# Designing a minibinder against Tmel_0100

The surface this binder covers on the putative regulatory protein Tmel_0100 is a stretch of beta sheet with helices on either side. The starting design, 85 residues long, lays its N-terminal loop along a strand of the target and sets its first two helices beside it. Every structure and binding effect here is a model prediction, and experiments could tell a different story.

Target sequence: MFGLINIGFGNVIAGDRIVAIVNPESAPLKRLKEDAKEEGKLIDATYGRKTRAILISDSNHIILSAIQPETIAQRFMQSFFEIEEQLERIRRKG

Starting binder: SEPFIALSPDGVVGQMNRIVALHRRAKRRGDRRGIRFWRNVQKIAIAELPRDEARRVLDFLERELRGPSDAAFLAELAADFRRIH

Structure prediction before any mutation:
């Protein structure tokens, strides 16, 4: 249902894999990041820039992005609407 | 900036339904780290969503989490909600 989402520096992730976008300053997130790092499930896509968003995937990965969470969410919603429009056209013509 | 963004066309409840499914899968697999992971995501949702949305999430989780180990966790979420909101 969702396309690929640009999360910075030419990195993309399938929108269907993203479960949540979280403020990097959230106190409960510290333990999630520590645990993900220990398991090799922390993905740093910031290229050394300040982390502005943390994405949580359905595979228990924590993904760090330098793109603001509102921008990622906008890209997510735009991808969703484009795919739904295409599916709606197919259903009407079928 | 919004601290927790719903990524479901059905809003925060649809997003939480997906999180509950992943939590249940971790329970079925005996995956203790996965259970902790998804419980912490639920805690983040309660802490970071606006009050009305956090209330709806808590109500949803109270309906959906019915396992023997869930009662203590739900009590923790309810306490977090009262402290934060």
């Amino acid at each position: 249902m969702f396309g690929l989402i640009n999360i910075g520096f030419g990195n993309v992730i399938a929108g269907d894999r993203i479960v949540a976008i979280v403020n990097p300053e959230s106190a409960p997130l510290k333990r999630l990041k520590e645990d993900a790092k220990e398991e090799g499930k922390l993905i740093d896509a910031t290229y050394g820039r300040k982390t502005r968003a943390i994405l949580i995937s359905d595979s228990n990965h924590i993904i760090l992005s330098a793109i603001q969470p509102e921008t990622i969410a906008q890209r997510f919603m735009q991808s969703f609407f484009e795919i739904e429009e295409q599916l709606e056209r197919i259903r009407r013509k079928g | 900036s919004e601290p927790f963004i719903a990524l479901s066309p059905d809003g925060v409840v649809g997003q939480m339904n997906r999180i509950v499914a992943l939590h249940r899968r971790a329970k079925r697999r005996g995956d203790r780290r996965g259970i902790r992971f998804w419980r912490n995501v639920q805690k983040i949702a309660i802490a970071e969503l606006p009050r009305d949305e956090a209330r709806r999430v808590l109500d949803f989780l109270e309906r959906e989490l019915r396992g023997p180990s869930d009662a203590a966790f739900l009590a923790e979420l309810a306490a977090d909600f009262r402290r934060i909101h």

Each candidate makes changes to the template, meaning the best binder so far, and is compared with it.

## The helices against the sheet

What happens with Phe37Gln and Ile44Asn?

Result: Computed binding goes down sharply. In the binder's second helix, Phe37 rests against the target's Leu32, Ile56, Asn60 and Ile62, while Ile44 meets the target's Val22, Pro28 and Leu29. With polar amides in both places, the binder cannot be placed confidently. These largely oily patches probably need hydrophobic cover.

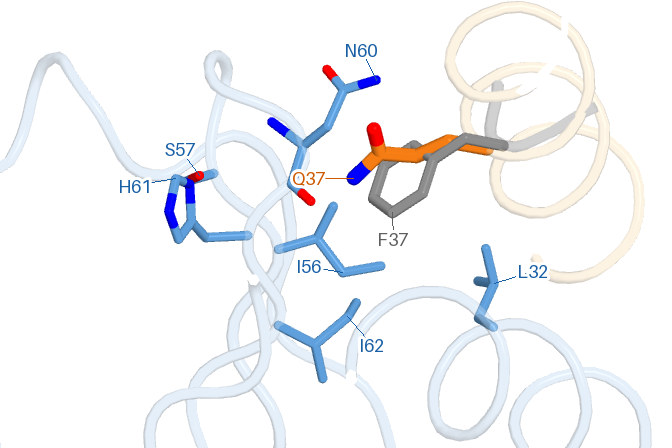
Phe37Gln, laid onto the template's pose near the target's Leu32, Ile56, Asn60 and Ile62, with the old side chain gray, the new one orange and target residues blue. Each close-up shows one of several predicted models, with close polar atoms joined by dashes; only those that persist from model to model count as bonds in the text.

How does the binder fare with Gly34Arg and Trp38Tyr?

Result: The pair is predicted to be highly damaging. The binder's Trp38 spans the target's Val19, Ile56, Asp58 and Asn60 and hydrogen bonds to Asn60, which Gly34 only grazes. No reliable pose emerges for the candidate, so a smaller ring, crowding by arginine, or both could be responsible.

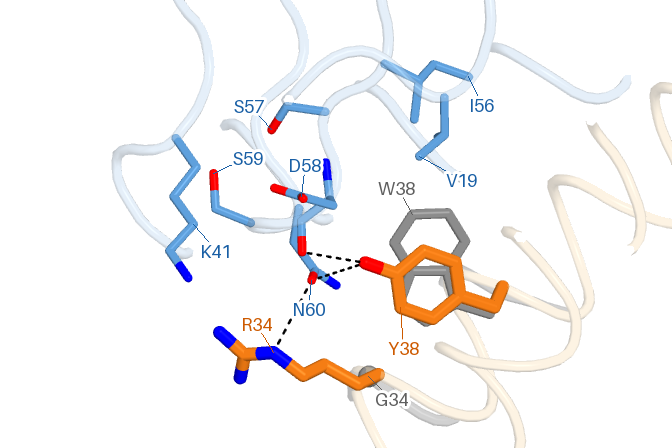
Gly34Arg and Trp38Tyr near the target's Val19, Ile56, Asp58 and Asn60.

What about Gln15Asn and Arg18Ser, in the first helix?

Result: Predicted affinity falls steeply. The binder's Arg18 lies against the target's Val19, hydrogen bonds to the backbone of Asp16 and Ile18, and forms a salt bridge with Asp58. Serine just brushes Val19. Like Gln15, the binder's Asn15 bonds to the Val19 backbone, though now through its own backbone. The pose shifts, and the N-terminal loop loses its backbone bonds to the target's Ile21 and Asn23.

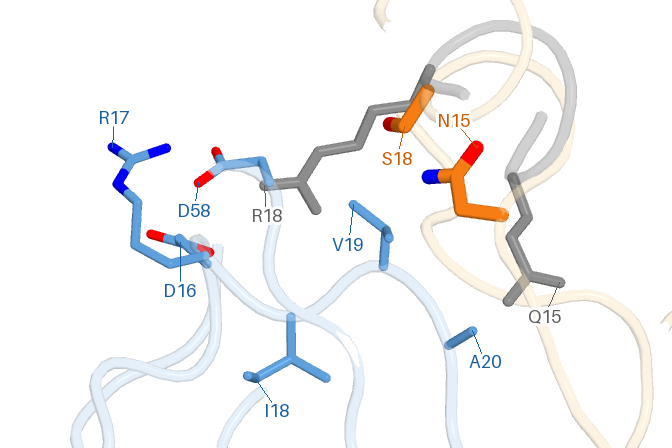
Gln15Asn and Arg18Ser beside the target's Asp16, Ile18, Val19 and Asp58.

How do Glu2Ile and Arg18Val compare with the template?

Result: They are predicted to be strongly deleterious. The binder's Ile2 makes a backbone hydrogen bond to the target's Glu70, which Glu2 hardly reaches. Val18 keeps the contact with the target's Val19 but cannot supply arginine's hydrogen bonds or salt bridge, the likelier source of the loss.

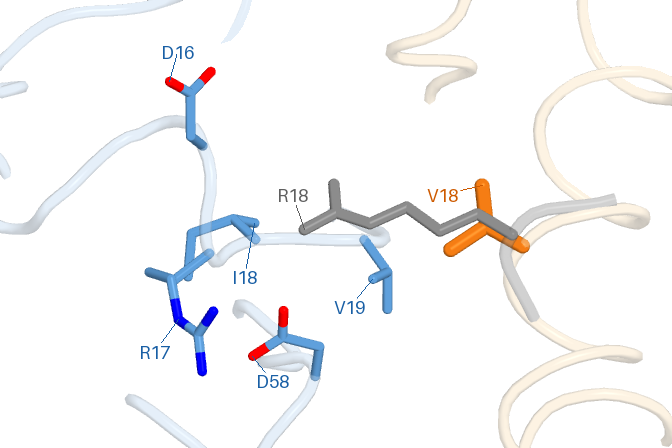
Arg18Val with the target's Asp16, Ile18, Val19 and Asp58.

What do Ser1Arg and Phe37Ser do?

Result: Computed binding drops a long way. The binder's Ser37 hydrogen bonds to the target's Asn60 but leaves the Leu32, Ile56 and Ile62 patch uncovered. Neighboring Trp38 loses both its Asn60 bond and its contact with Ile56. The binder's Arg1 also has less contact with the target's Glu70 than serine does, despite their opposite charges.

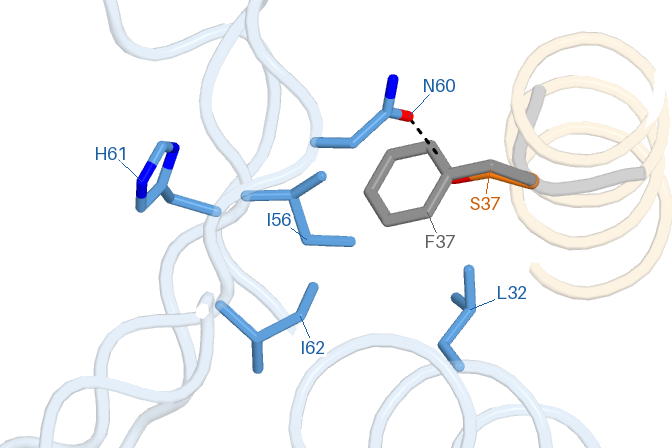
Ser37 replacing Phe37 near the target's Leu32, Ile56, Asn60 and Ile62.

And Phe37Thr with Trp38Leu?

Result: This combination is predicted to be severely damaging. It removes both rings that cover the target's Ile56 and Asn60, and no trustworthy pose is found. Threonine and leucine probably fill too little of the space, and leucine cannot replace tryptophan's hydrogen bond.

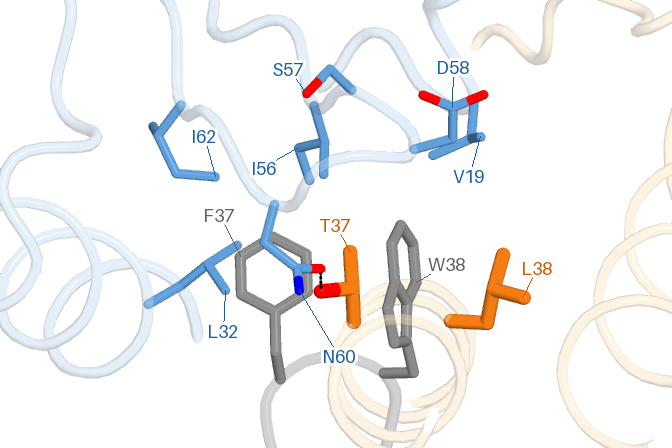
Phe37Thr and Trp38Leu by the target's Val19, Leu32, Ile56 and Asn60.

## Along the second helix

What comes of Ile44Val and Glu48Gln?

Result: Predicted affinity rises. The binder's Val44 keeps isoleucine's contacts with the target's Val22, Pro28 and Leu29. Glu48 hydrogen bonds to the target's Ser26, whereas Gln48 lies against Asn23 and bonds to its backbone. The binder's Val41 and Lys43 also gain contacts with the target's Leu32 and Pro28, respectively. The helix may sit more snugly, though neither change can be credited alone. Both enter the template.

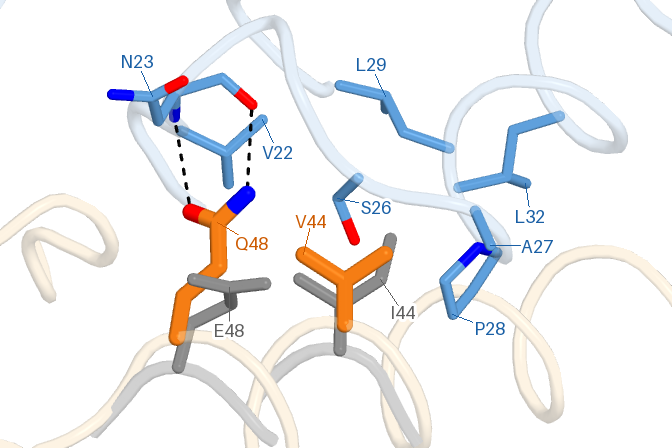
Ile44Val and Glu48Gln among the target's Val22, Asn23, Ser26, Pro28 and Leu29.

Where do Phe37Leu and Trp38Tyr leave the design?

Result: Computed binding goes down substantially. The binder's Leu37 retains most of phenylalanine's partners but misses the target's Ile62. Tyr38 hydrogen bonds to the target's Asn60 and the Ser57 backbone, yet gives up Val19, Ile56 and Asp58. The recent Val41 and Lys43 contacts vanish too. New hydrogen bonds here and from the binder's Arg25 and Asp31 apparently cannot repay the lost packing.

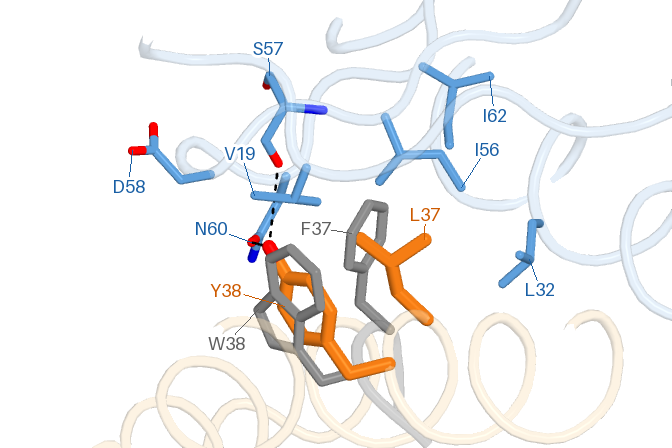
Phe37Leu and Trp38Tyr facing the target's Ile56, Ser57, Asn60 and Ile62.

## The strand edge and its surroundings

What is the effect of Leu7Met and Gln48Phe?

Result: A large fall in affinity is predicted. In the binder's loop, Leu7 touches the target's Ile18, Ile21, Ala73 and Phe76. Met7 loses Ala73 but adds Val19 and Ala20, with a backbone bond to Val19. The binder's Phe48 leans on the target's Val22 and Ser26, giving up the Asn23 backbone bond, and Lys43 leaves the target's Pro28. Losing glutamine may be the greater cost.

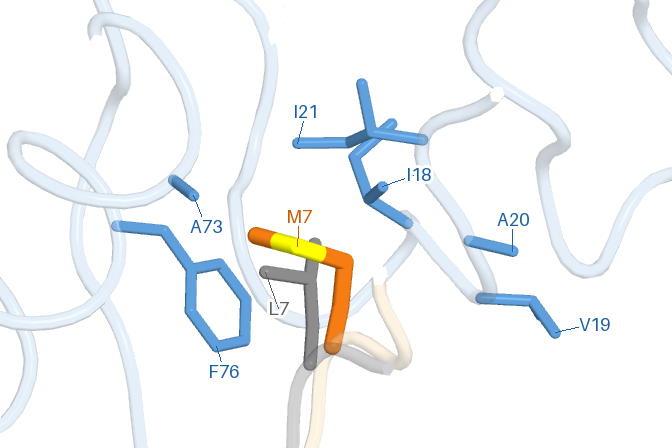
Leu7Met against the target's Ile18, Val19, Ala20, Ile21 and Phe76.

How does the design respond to Leu7Val and Gln15Thr?

Result: The changes are predicted to be beneficial. The binder's Val7 keeps the target's Ile21 and Phe76, trading Ile18 and Ala73 for Val19. Thr15 loses glutamine's bond to the Val19 backbone and only skims the target. These contacts do not explain the gain. Both changes are carried forward.

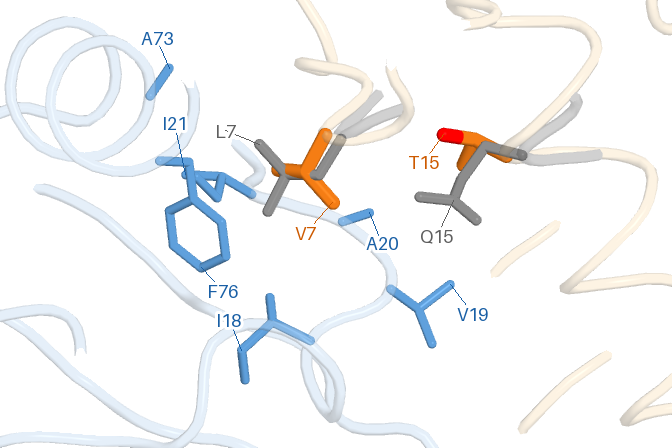
Leu7Val and Gln15Thr near the target's Val19, Ala20, Ile21 and Phe76.

## The target's helices and the sheet beside them

What follows from Arg33Trp and Val41Phe?

Result: Computed binding goes down. The binder's Trp33 exchanges a salt bridge with the target's Glu39 for broad contact with Asp35, Ala36, Glu39, Lys41 and Asn60, including a bond to the Asn60 backbone. The binder's Phe41 adds the target's Ala20 and Val22 to valine's Leu32 and Ile56. However, Trp38 loses its packing against the target's Asp58 and Asn60, suggesting that the added bulk disturbs an existing fit.

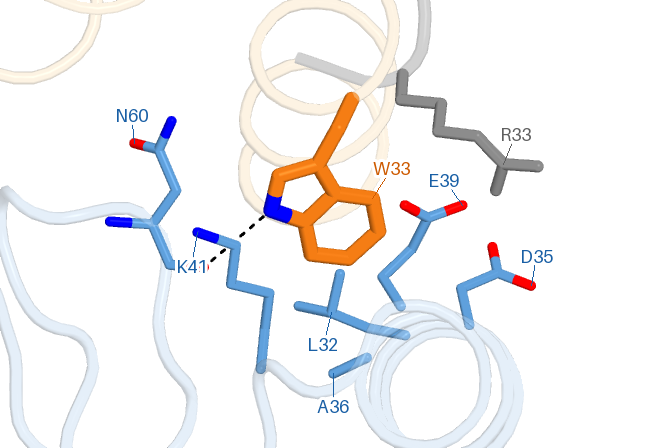
Arg33Trp beside the target's Asp35, Ala36, Glu39, Lys41 and Asn60.

How do Glu2Leu and Phe37Thr perform?

Result: Predicted affinity falls markedly. The binder's Glu2 touches the target's Asn23 in this template, while Leu2 finds no lasting partner. Thr37 reaches only the target's Leu32, abandoning Ile56, Asn60 and Ile62. With Trp38 still present, this points again to phenylalanine's broad ring as important.

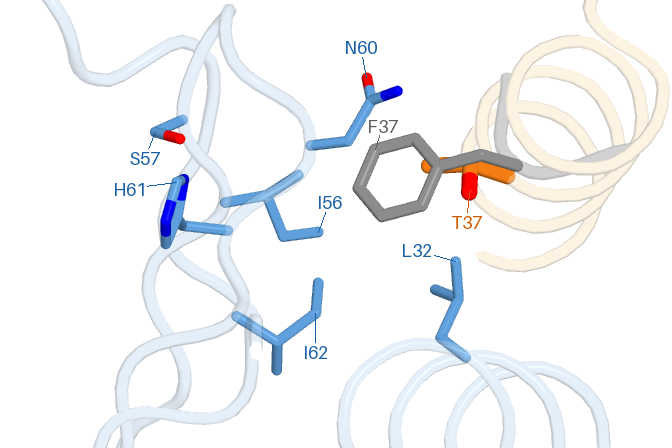
Phe37Thr with the target's Leu32, Ile56, Asn60 and Ile62.

What do Val7Arg and Asn40Leu bring?

Result: The pair is predicted to be advantageous. The binder's Arg7 trades the target's Val19 and Ile21 for Phe2 and Ile18, keeps Phe76, and hydrogen bonds to the Ile18 backbone. Arginine's long chain can lie along hydrophobic groups while its tip finds a polar partner. The binder's Leu40 extends asparagine's contact with the target's Leu32 to Pro28 and Arg31, and Pro9 now reaches the target's Met77. Either change could drive the gain, and both join the template.

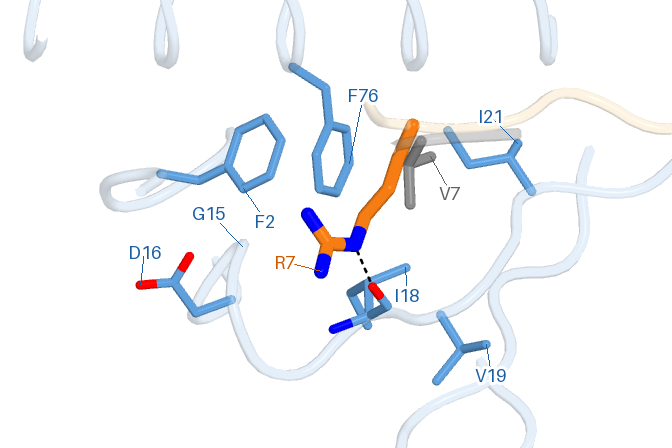
Val7Arg near the target's Phe2, Ile18 and Phe76.

## Around the target's Ile18 and Val19

What happens under Arg7Gly and Arg18Tyr?

Result: Computed binding declines. The binder's Gly7 makes a backbone bond to the target's Val19 but has no side chain to cover Phe2, Ile18 and Phe76. Tyr18 touches the target's Val19 and hydrogen bonds to Asp58, without arginine's salt bridge or its bonds to the Asp16 and Ile18 backbone. Both losses plausibly contribute.

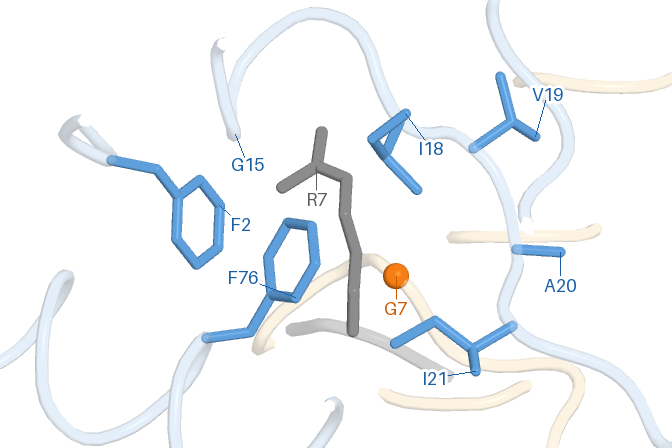
Arg7Gly beside the target's Phe2, Ile18, Val19 and Phe76.

What about Arg7Leu together with Trp38Ser?

Result: This candidate is predicted to be highly deleterious. The binder's Leu7 gives up the target's Phe2 and the Ile18 backbone bond, but contacts Ile18 through Ile21 and Phe76, and bonds to the Val19 backbone. Ser38 keeps none of tryptophan's contacts. Since leucine occupies position 7 in earlier templates, the missing tryptophan is the main suspect.

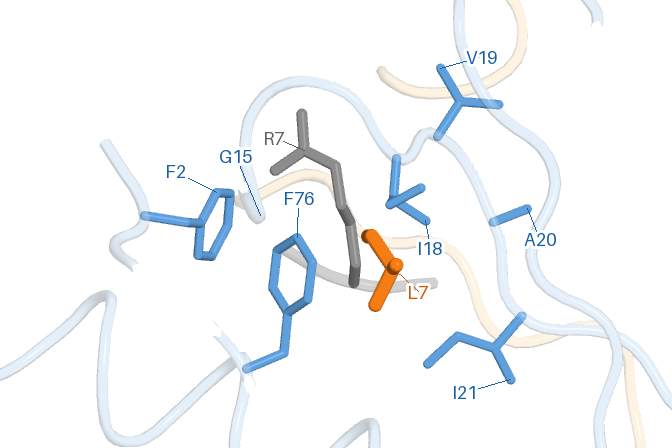
Arg7Leu with the target's Phe2, Ile18, Val19, Ile21 and Phe76.

How do Arg7Met and Val44Met turn out?

Result: Predicted affinity falls. The binder's Met7 spreads over the target's Ile18 through Ile21, Ala73 and Phe76 and bonds to the Val19 backbone, losing Phe2 and the Ile18 bond. Met44 has the same partners as valine. Nearby in the loop, the binder's Pro3 loses its bond to the target's Asn23, and Ile5 leaves Ile21 and Glu70. A loosened loop may explain the decline.

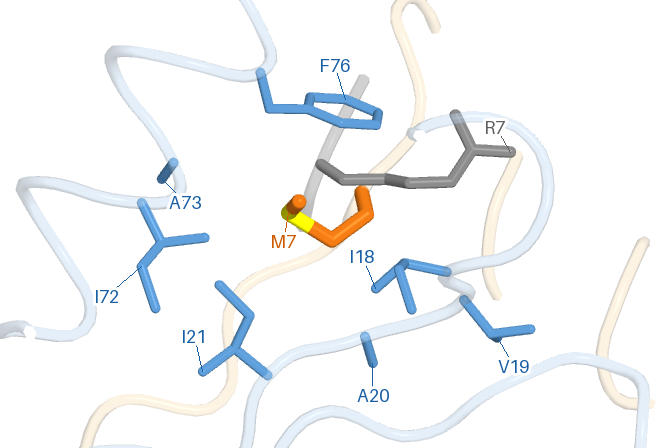
Arg7Met among the target's Ile18, Ile21, Ala73 and Phe76.

What is the outcome for Arg7Ile and Arg18Ala?

Result: They are predicted to be damaging. The binder's Ile7 touches the target's Ile18, Val19, Ile21 and Phe76, but lacks the Phe2 contact and the Ile18 bond. Ala18 has no stable contact with the target. As with serine, valine and tyrosine at this position, the Asp58 salt bridge is gone, which probably adds to the cost.

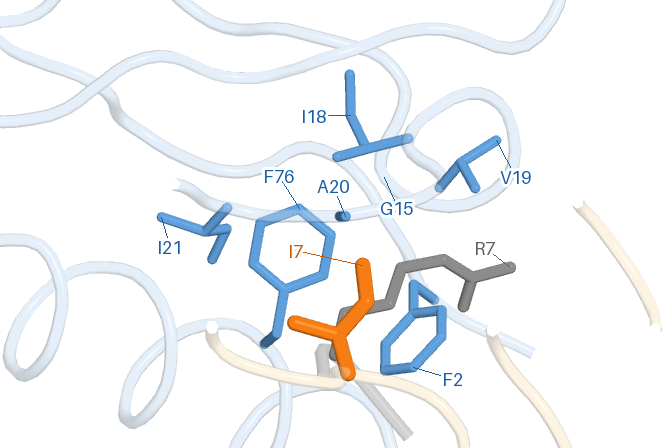
Arg7Ile near the target's Phe2, Ile18, Val19, Ile21 and Phe76.

## The acidic rim

What do Arg25Leu and Arg33Gln do?

Result: The changes are predicted to be neutral, and the template stays as it is. The binder's Arg25 only grazes the target's Asp58, and Leu25 makes no persistent contact. Gln33 rests against the target's Glu39 just as arginine does in this template. Neither positive charge appears essential.

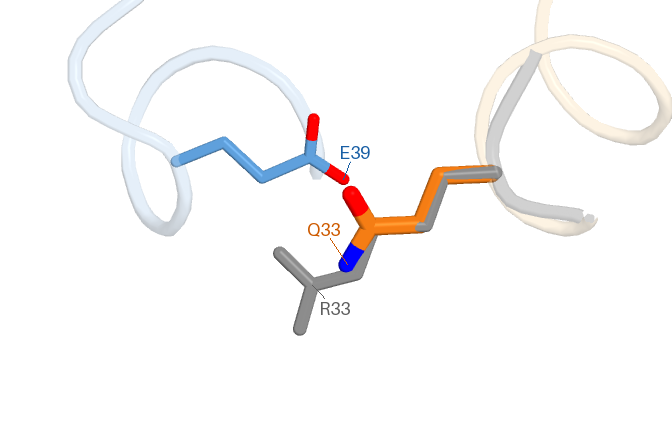
Arg33Gln next to the target's Glu39.

## What this surface asks of a binder

The best design is the template formed by Val7Arg and Asn40Leu. Relative to the start it carries Leu7Arg, Gln15Thr, Asn40Leu, Ile44Val and Glu48Gln. Its predicted binding is far better, and its interface is modelled with confidence.

Final binder: SEPFIARSPDGVVGTMNRIVALHRRAKRRGDRRGIRFWRLVQKVAIAQLPRDEARRVLDFLERELRGPSDAAFLAELAADFRRIH

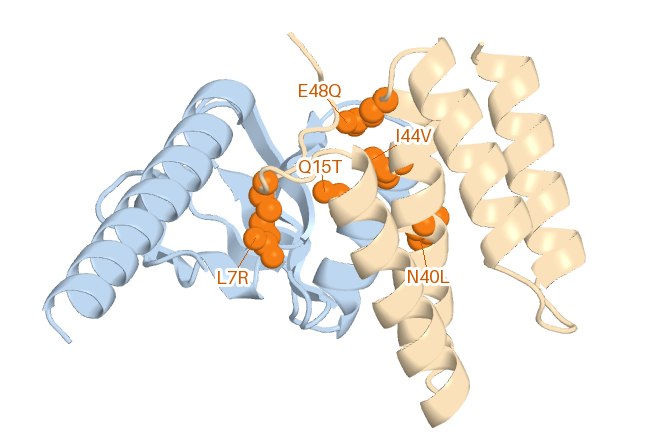
The final complex, with the target pale blue, the binder pale orange and side chains that differ from the start as orange spheres.

Because changes come in pairs, individual preferences remain inferences. The predictions favor large aromatics at the binder's core contacts: Phe37 over the target's Leu32, Ile56 and Ile62, and Trp38 between Val19 and Asn60. They also favor Arg18, which ties the target's backbone to Asp58. Every candidate replacing one of these three fares worse.

In the binder's loop, the favored design keeps backbone bonds from Pro3 and Ile5 to the target's Asn23 and Ile21, with Arg7 combining hydrophobic contact and a bond to the Ile18 backbone. Along its second helix, modest hydrophobic side chains at 40, 41 and 44 cover the target's Val22, Pro28, Leu29 and Leu32, while Gln48 bonds to the Asn23 backbone. Binder positions 25 and 33 look more forgiving.

The predictions argue against smaller or polar replacements at binder positions 37 and 38, against removing the charge at 18, and against added bulk that unsettles contacts already in place.